Student: The target is putative enoyl-CoA hydratase 1, from bacteria: MSHVFRTAQDLLAAEGLDLGHTDWLTIDQQRIDLFAEATSDHQWIHVDPVRAASGPFGACIAHGYLTQSLANLFMPQLLILENMAMGVNYGSDRVRFPAPVRVDSRVRGSGQILRAEQLGDAVQLVLRMTMEVEGQARPGCVIDTISRYTFNPISK

The starting design is a 93-residue minibinder: SNEAKQFLLSEMEAYLENLLNSGNFYLEFVFYFVEWFIKLAEEIIEEDGGSDENVKEVLEELEELLEFVEEADEGDKEEIVERLQYVVELAKQ

Predicted starting complex, target first:
């Protein structure tokens, strides 16, 4: 389910809101290999299926940073900002990788607004994104994203 | 076998080097790697009938490290690294 926000006040009032979760995304080997190429991180635990099968995880795993990067894929599915003039990805606070994400796992994003505060002309939002892994109690990544949004004036 | 011992040593050394050079410490991954090293050491002991006392010492230290890791938190990184360094040195003997 997605939540729609049209004004700074709407977003500020949503502090603490549980945004639910997205649909599942399969993390296949091709995606992992593309991330390895893009980042030059070709460690065998990610890209060598034969060696990984007898390794600590029993299969190739996604890079932690790949799983983290999915926050930008999942966030717009949960948090819809209409009438936004500008959105800035300012950074992140805490990032943790509690469990591996094995190849062909299904991953989804869930979100909670931890903090929403006025910062000059913008609303600064701290959003906890959790990348959940199907069948695992522990997620693949938990990240507190920090974004800043401005909204166009409402002319009525 | 000598190949199995060399594999165990080389994998522990590589992992230790990764921990020392990594900017991020993943406590849960430490658990998976130590558990894997234990399985490798157990396979060596089964293979040679328990005749290699050095591998038995390595296994004992790895089992103690795993117990420590199970109750550890992120503040325990230095001790985990030190204990893994010790195990690597044992394995070289």
């Amino acid at each position: 389910m997605s939540h729609v926000f049209r004004t700074a006040q709407d977003l500020l009032a949503a502090e603490g809101l549980d945004l639910g979760h997205t649909d599942w995304l399969t993390i296949d080997q091709q995606r992992i290999d593309l991330f390895a190429e893009a980042t030059s991180d070709h460690q065998w635990i990610h890209v060598d299926p034969v060696r990984a099968a007898s390794g600590p995880f029993g299969a190739c795993i996604a890079h932690g940073y790949l799983t983290q990067s999915l926050a930008n894929l999942f966030m717009p599915q949960l948090l819809i900002l209409e009438n936004m003039a500008m959105g800035v990805n300012y950074g992140s606070d805490r990032v943790r990788f509690p469990a591996p994400v094995r190849v062909d796992s299904r991953v989804r994003g869930s979100g909670q607004i931890l903090r929403a505060e006025q910062l000059g002309d913008a609303v600064q939002l701290v959003l906890r994104m959790t990348m959940e892994v199907e069948g695992q109690a522990r997620p693949g990544c938990v990240i507190d994203t920090i974004s800043r949004y401005t909204f166009n004036p409402i002319s009525k | 076998s000598n190949e199995a011992k060399q594999f165990l040593l080389s994998e522990m050394e590589a992992y230790l080097e990764n921990l020392l050079n990594s900017g991020n410490f993943y406590l849960e991954f430490v658990f998976y790697f130590v558990e894997w090293f234990i399985k490798l050491a157990e396979e060596i002991i089964e293979e040679d009938g328990g005749s290699d006392e050095n591998v038995k010492e390595v296994l004992e230290e790895l089992e103690e490290l795993l117990e420590f890791v199970e109750e550890a938190d992120e503040g325990d990184k230095e001790e985990i690294v030190e204990r893994l360094q010790y195990v690597v040195e044992l394995a070289k003997q």

Where do they meet?

Tutor: The binder's second helix lies on a largely nonpolar target patch around Pro56, Phe57, Ile61 and Pro100. The preceding loop reaches target Tyr65 and Phe97, and the first helix reaches target Arg51. All structures and binding effects here are computed, not measured, and may be mistaken.

Student: Binder Phe29 touches target Phe57, Ile61 and Pro100, binder Phe33 touches target Pro56 and Phe57, and binder Glu74 grazes target Arg96. Does Phe29→Leu/Phe33→His/Glu74→Asp retain, exceed or fall short of the starting binding?

Tutor: It is predicted to fall far short, with no reliable placement. Losing two phenyl rings may weaken the packing, though no mutation is isolated. The parent sequence, meaning the best so far, changes only when a variant beats it.

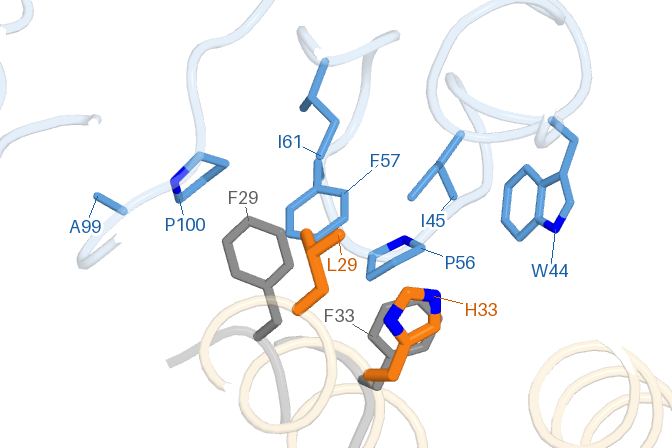
Phe29→Leu/Phe33→His near target Pro56, Phe57 and Ile61, with old side chains gray, new ones orange and target residues blue. In every panel, a dashed line is a polar contact in that particular model; a bond that most other predictions lack is treated as absent in the text.

Student: Binder Glu11 forms a salt bridge with target Arg51. Does Glu11→Asp/Phe29→Ile make the binder stickier?

Tutor: No, far less sticky in the prediction, and its position is uncertain. Either smaller side chain could be responsible.

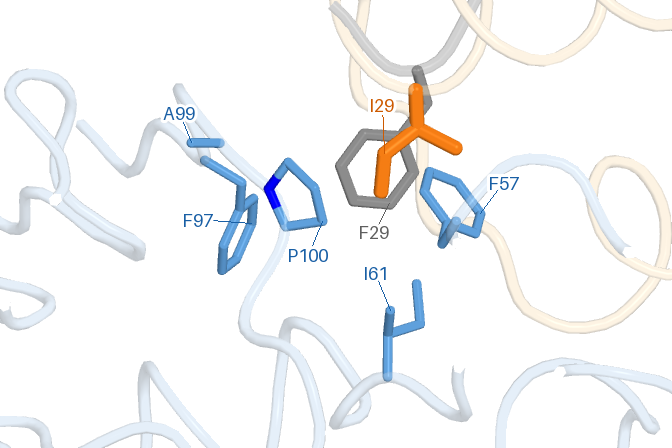
Phe29→Ile beside target Phe57, Ile61 and Pro100.

Student: At those same contacts, would Glu11→Ala/Phe29→Glu help or hurt?

Tutor: It is expected to hurt badly, leaving no clear binding mode. Alanine cannot form the salt bridge, and glutamate probably suits the nonpolar patch poorly.

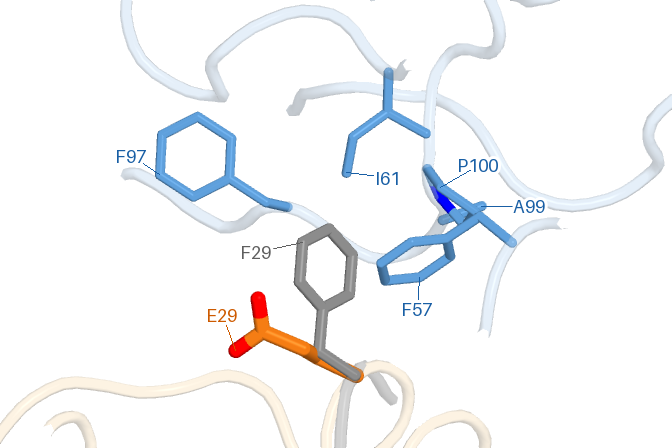
Phe29→Glu, overlaid on the parent's pose, near target Phe57 and Ile61.

Student: Binder Tyr26 rests against target Phe97, while binder Glu74 is peripheral. Is Tyr26→Phe/Glu74→Trp a gain, loss or wash?

Tutor: A predicted loss. Without a dependable structure, contacts cannot explain it.

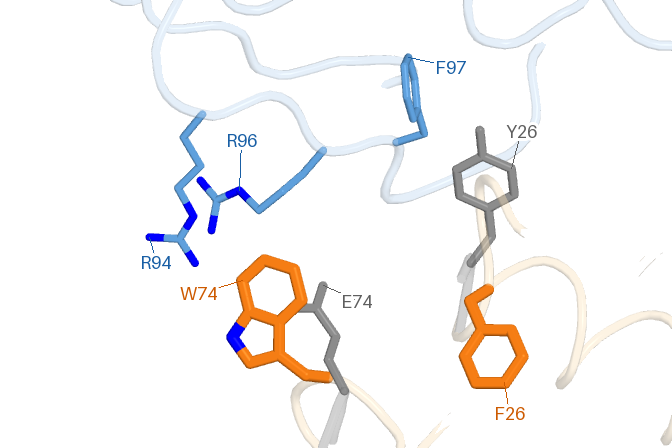
Tyr26→Phe/Glu74→Trp with target Arg94, Arg96 and Phe97.

Student: Binder Trp36 touches target Trp44, Gly55 and Pro56 and hydrogen-bonds to the target's Ser54 backbone. True or false: Phe33→Lys/Trp36→Leu weakens binding.

Tutor: True, predicted binding is much weaker, with no settled pose. Removing both aromatics likely sacrifices packing, and leucine's side chain cannot donate that hydrogen bond.

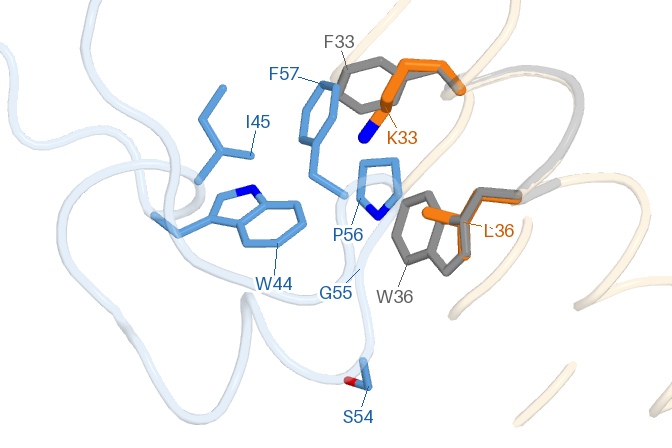
Phe33→Lys/Trp36→Leu, overlaid on the parent's pose, near target Trp44, Ser54 and Pro56.

Student: How does Glu11→Asp alone, opposite target Arg51, compare with the parent sequence?

Tutor: Its computed binding falls far short, and it cannot be placed reliably. The charge is unchanged, so glutamate's extra reach probably matters.

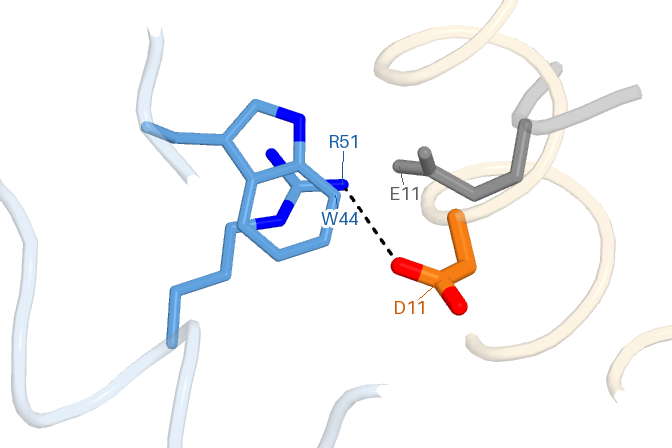
Glu11→Asp beside target Trp44 and Arg51.

Student: Binder Glu28 touches target Pro98 and pairs with target Arg138. Does Tyr26→Ile/Glu28→Thr make the binder stickier?

Tutor: Yes, it is predicted to be stickier, and becomes the parent sequence. Ile26 keeps the contact with target Phe97. Thr28 hydrogen-bonds to the target backbone at Phe97 and Pro98 and touches Pro98 and Ala99, while binder Phe33 gains target Trp44. A closer fit to the loop may outweigh the lost salt bridge, but neither mutation can take sole credit.

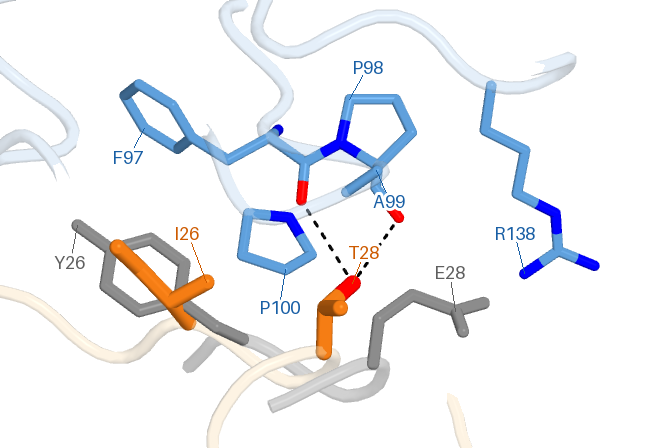
Tyr26→Ile/Glu28→Thr with target Phe97, Pro98 and Arg138.

Student: Binder Tyr32 lies against target Phe57 and Pro100. Would Tyr32→Arg help or hurt?

Tutor: Hurt, by the prediction. Arg32 still touches target Phe57 and hydrogen-bonds to the target's Pro56 backbone, but loses Pro100. A ring seems to cover this surface better.

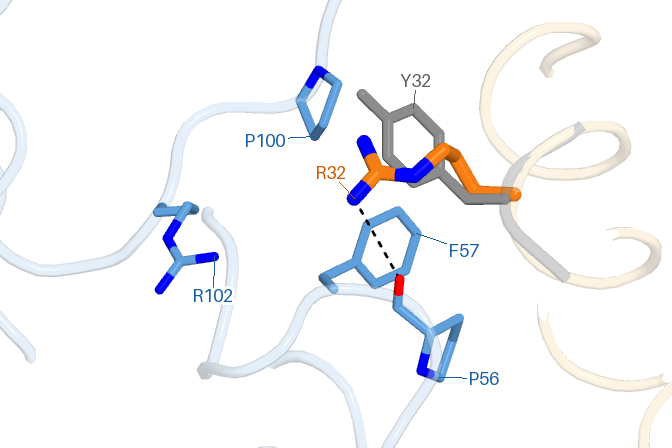
Tyr32→Arg near target Pro56, Phe57 and Pro100.

Student: Binder Phe33 now touches target Trp44, Pro56 and Phe57. True or false: Phe33→Val weakens binding.

Tutor: True, modelled binding is far weaker, with no trustworthy arrangement. Valine is hydrophobic but probably too small to span those residues.

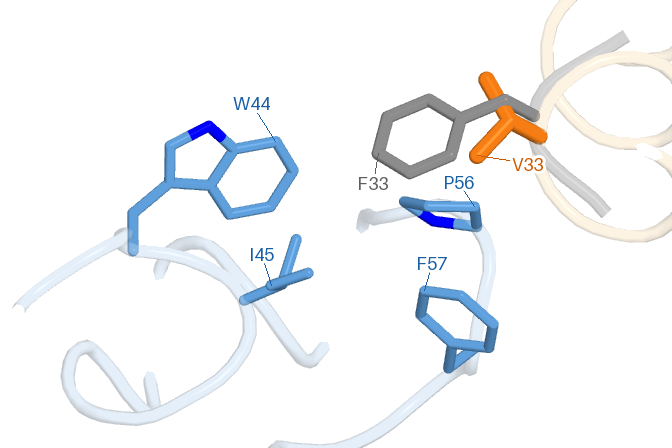
Phe33→Val beside target Trp44, Pro56 and Phe57.

Student: Ile26→Val/Phe29→Ser/Phe33→Leu alters the contact with target Phe97 and two rings beside target Phe57. Gain, loss or wash?

Tutor: A large predicted loss, with the pose unresolved. Shrinking all three side chains plausibly leaves gaps in the interface.

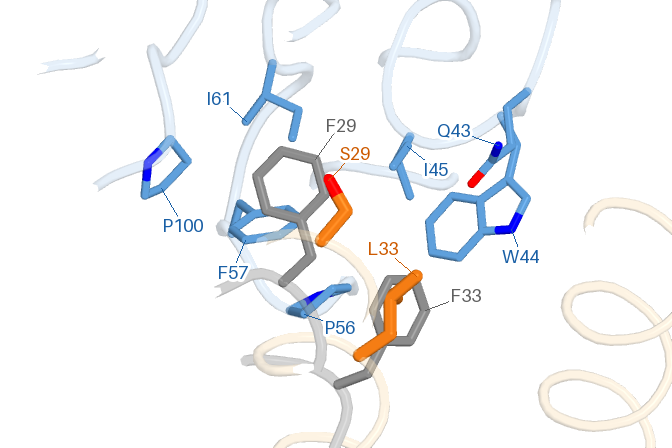
Phe29→Ser/Phe33→Leu near target Pro56, Phe57 and Ile61.

Student: Glu11→Lys/Tyr32→Arg changes partners of target Arg51 and Pro100. Does it retain the parent sequence's binding?

Tutor: It is computed to fall far short, without a convincing placement. Tyr32→Arg alone costs less, suggesting that lysine adds harm by facing target Arg51 with a like charge.

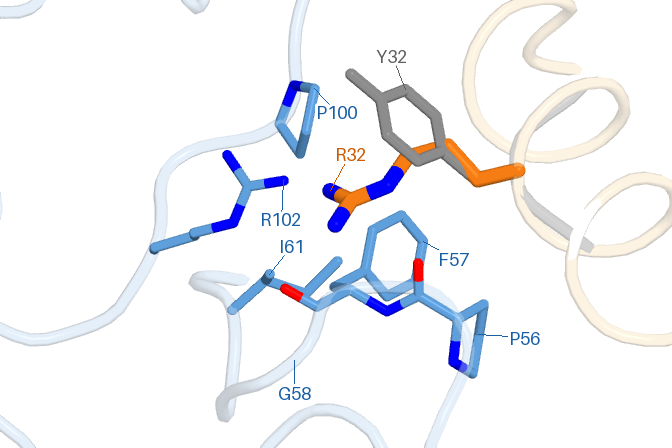
Tyr32→Arg, overlaid on the parent's pose, near target Phe57 and Pro100.

Student: Binder Ala14 has no steady contact, Thr28 holds the target backbone, and Phe29 sits on the nonpolar patch. Does Ala14→Glu/Thr28→Ser/Phe29→Tyr make the binder stickier?

Tutor: Yes, stickier as modelled, and all three carry forward. Glu14 hydrogen-bonds to target Trp44 and forms a salt bridge with target Arg51. Ser28 keeps the bond to target Phe97, and Tyr29 keeps the old ring's contacts, though binder Phe33 loses target Trp44. A second acid beside the arginine may explain the gain, but is not isolated here.

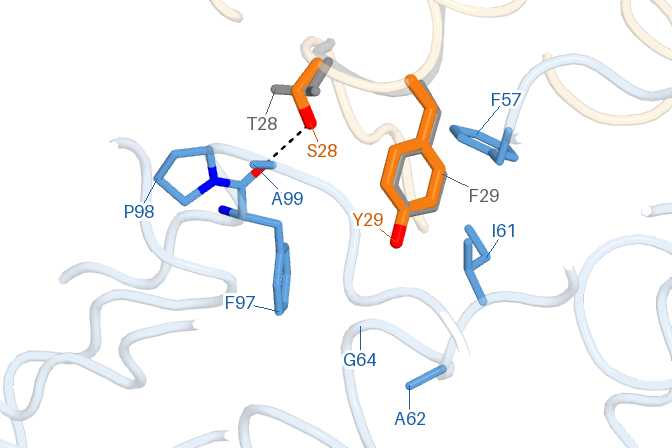
Thr28→Ser/Phe29→Tyr with target Phe57, Ile61, Phe97 and Pro98.

Student: Binder Tyr32 and Phe33 together cover target Pro56, Phe57 and Pro100. Would Tyr32→Phe/Phe33→Ile help or hurt?

Tutor: It is predicted to hurt greatly. Both positions keep their partners, although binder Asn24 loses target Tyr65, so contacts explain little. Isoleucine may share valine's difficulty in replacing the ring at 33.

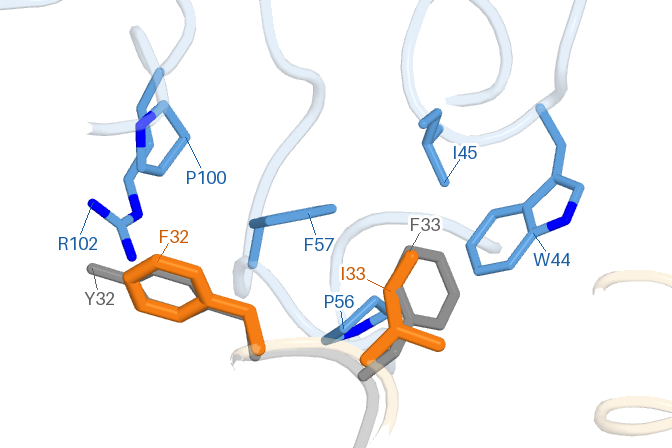
Tyr32→Phe/Phe33→Ile near target Pro56, Phe57 and Pro100.

Student: Binder Glu14 engages target Trp44 and Arg51, while binder Asn18 only brushes target Gln43. True or false: Glu14→Val/Asn18→Met weakens binding.

Tutor: True, weaker binding is expected. Met18 settles against target Gln43, but Val14 hardly reaches the glutamate's partners, and the contact with target Tyr65 goes. Losing the polar bonds probably outweighs the added packing.

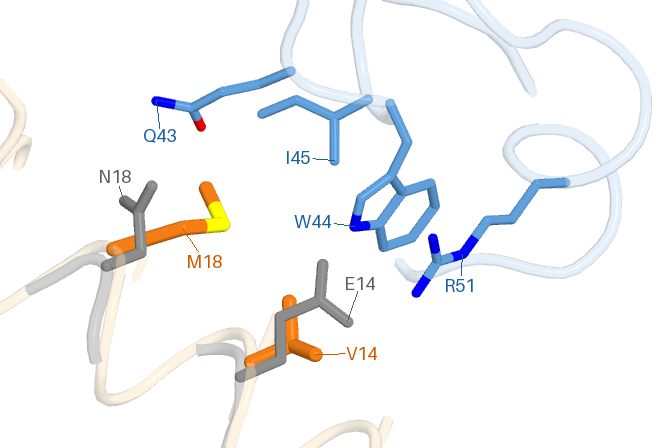
Glu14→Val/Asn18→Met with target Gln43, Trp44 and Arg51.

Student: Binder Glu11 still pairs with target Arg51. Is Glu11→Trp a gain, loss or wash?

Tutor: A large computed loss. Trp11 lies against target Trp44 and Arg51, but its salt bridge is gone, as is the binder's contact with target Tyr65. Bulk apparently cannot replace the charge, even with binder Glu14 present.

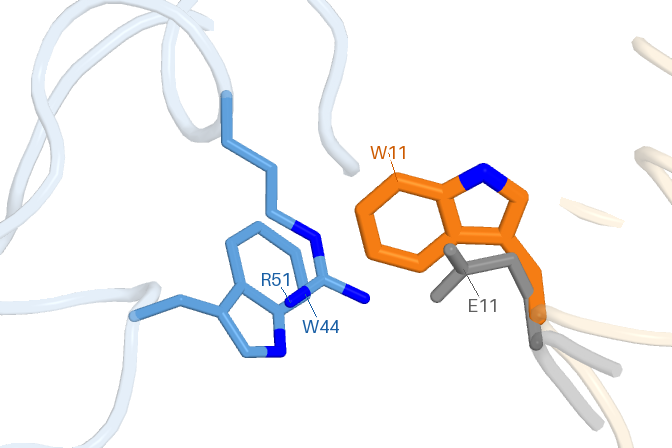
Glu11→Trp beside target Trp44 and Arg51.

Student: Binder Ser28 contacts target Phe97 and Pro98, and binder Tyr29 covers target Phe57, Ile61 and Pro100. Does Ser28→Trp/Tyr29→Phe match, exceed or fall short of the parent sequence?

Tutor: Predicted binding falls far short. Trp28 keeps the backbone bond and spreads over target Phe57, Pro98, Ala99 and Pro100, while Phe29 trades target Pro100 for Ile45. However, the binder's loop loses target Tyr65 and Phe97, so the bulky indole may be prying it away.

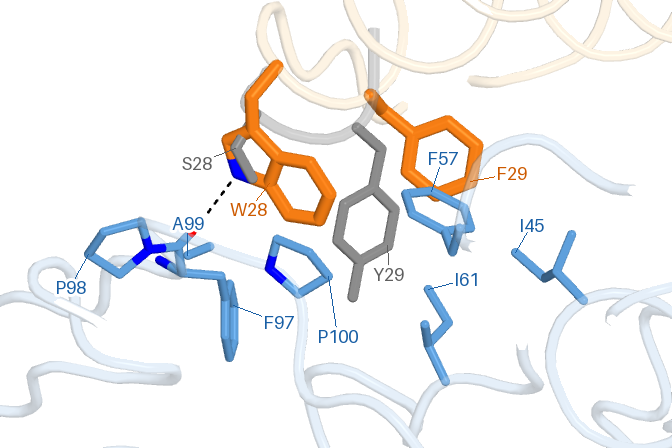
Ser28→Trp/Tyr29→Phe near target Ile45, Phe57, Phe97 and Pro100.

Student: What about Glu11→Asp/Ser28→Glu, at the bonds to target Arg51 and Phe97? Is it stickier?

Tutor: No, it is modelled as less sticky. Asp11 does reach target Arg51 here, though perhaps with poorer geometry. Glu28 touches target Pro98 without the backbone bond, and the contact with target Tyr65 disappears. Either mutation could contribute.

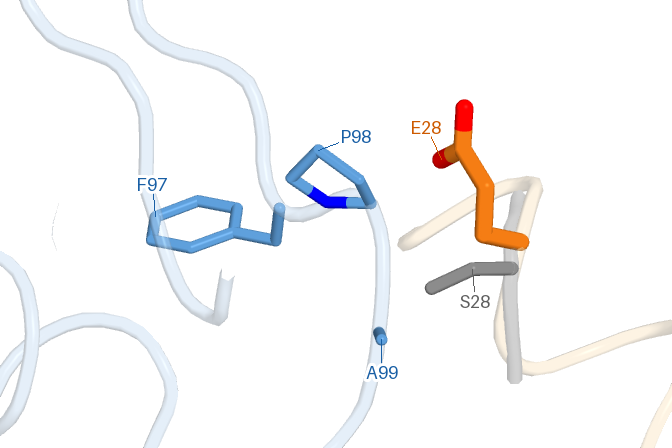
Ser28→Glu beside target Phe97, Pro98 and Ala99.

Student: Would Ser28→Met, at that same contact with target Phe97 and Pro98, help or hurt?

Tutor: Help, according to the prediction, and it is kept. Met28 gives up the hydrogen bond but lies along target Pro98, Ala99 and Pro100. Binder Tyr29 shifts from target Pro100 to Ile45, and binder Phe33 gains target Trp44 and Ile45. A flexible nonpolar chain probably follows this proline-rich loop better than rigid tryptophan or charged glutamate.

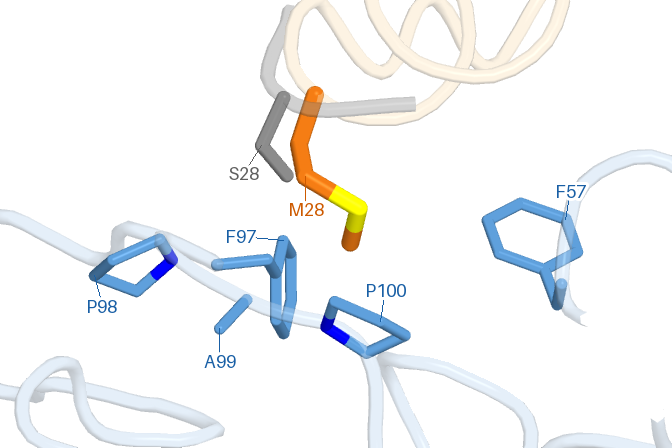
Ser28→Met beside target Pro98, Ala99 and Pro100.

Student: Which variant ranks best overall?

Tutor: The one carrying Ala14→Glu/Tyr26→Ile/Glu28→Met/Phe29→Tyr, predicted to bind far better than the start: SNEAKQFLLSEMEEYLENLLNSGNFILMYVFYFVEWFIKLAEEIIEEDGGSDENVKEVLEELEELLEFVEEADEGDKEEIVERLQYVVELAKQ

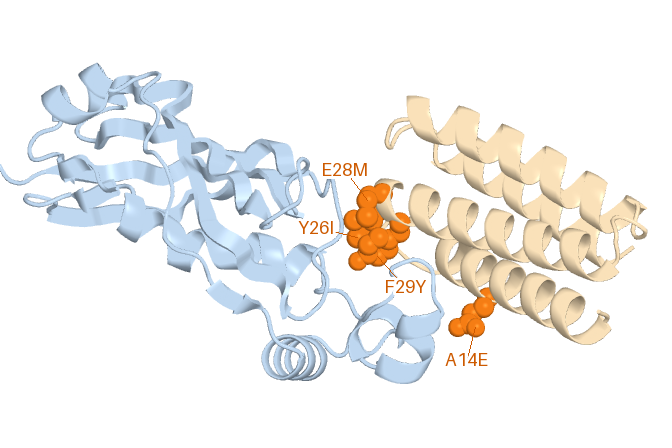
The whole final complex, with the target pale blue, the binder pale orange and side chains that differ from the start as orange spheres.

Student: So what does this target want from a binder?

Tutor: The predictions favor an aromatic helix face, with binder Tyr29, Tyr32, Phe33 and Trp36 covering the patch around target Pro56 and Phe57. Beside it, they favor glutamates at binder positions 11 and 14, both paired with target Arg51. Along the target loop from Phe97 to Pro100, they favor nonpolar Ile26 and Met28 on the binder, although serine and threonine at 28 also appear in improved variants, bonding to the backbone.

They argue against shortening Glu11 or removing its charge, putting arginine at 32, or shrinking Phe33. Nonaromatic residues at 29 or 36, valine at 14 and tryptophan at 28 also look unfavorable, though that evidence comes only from combined mutations.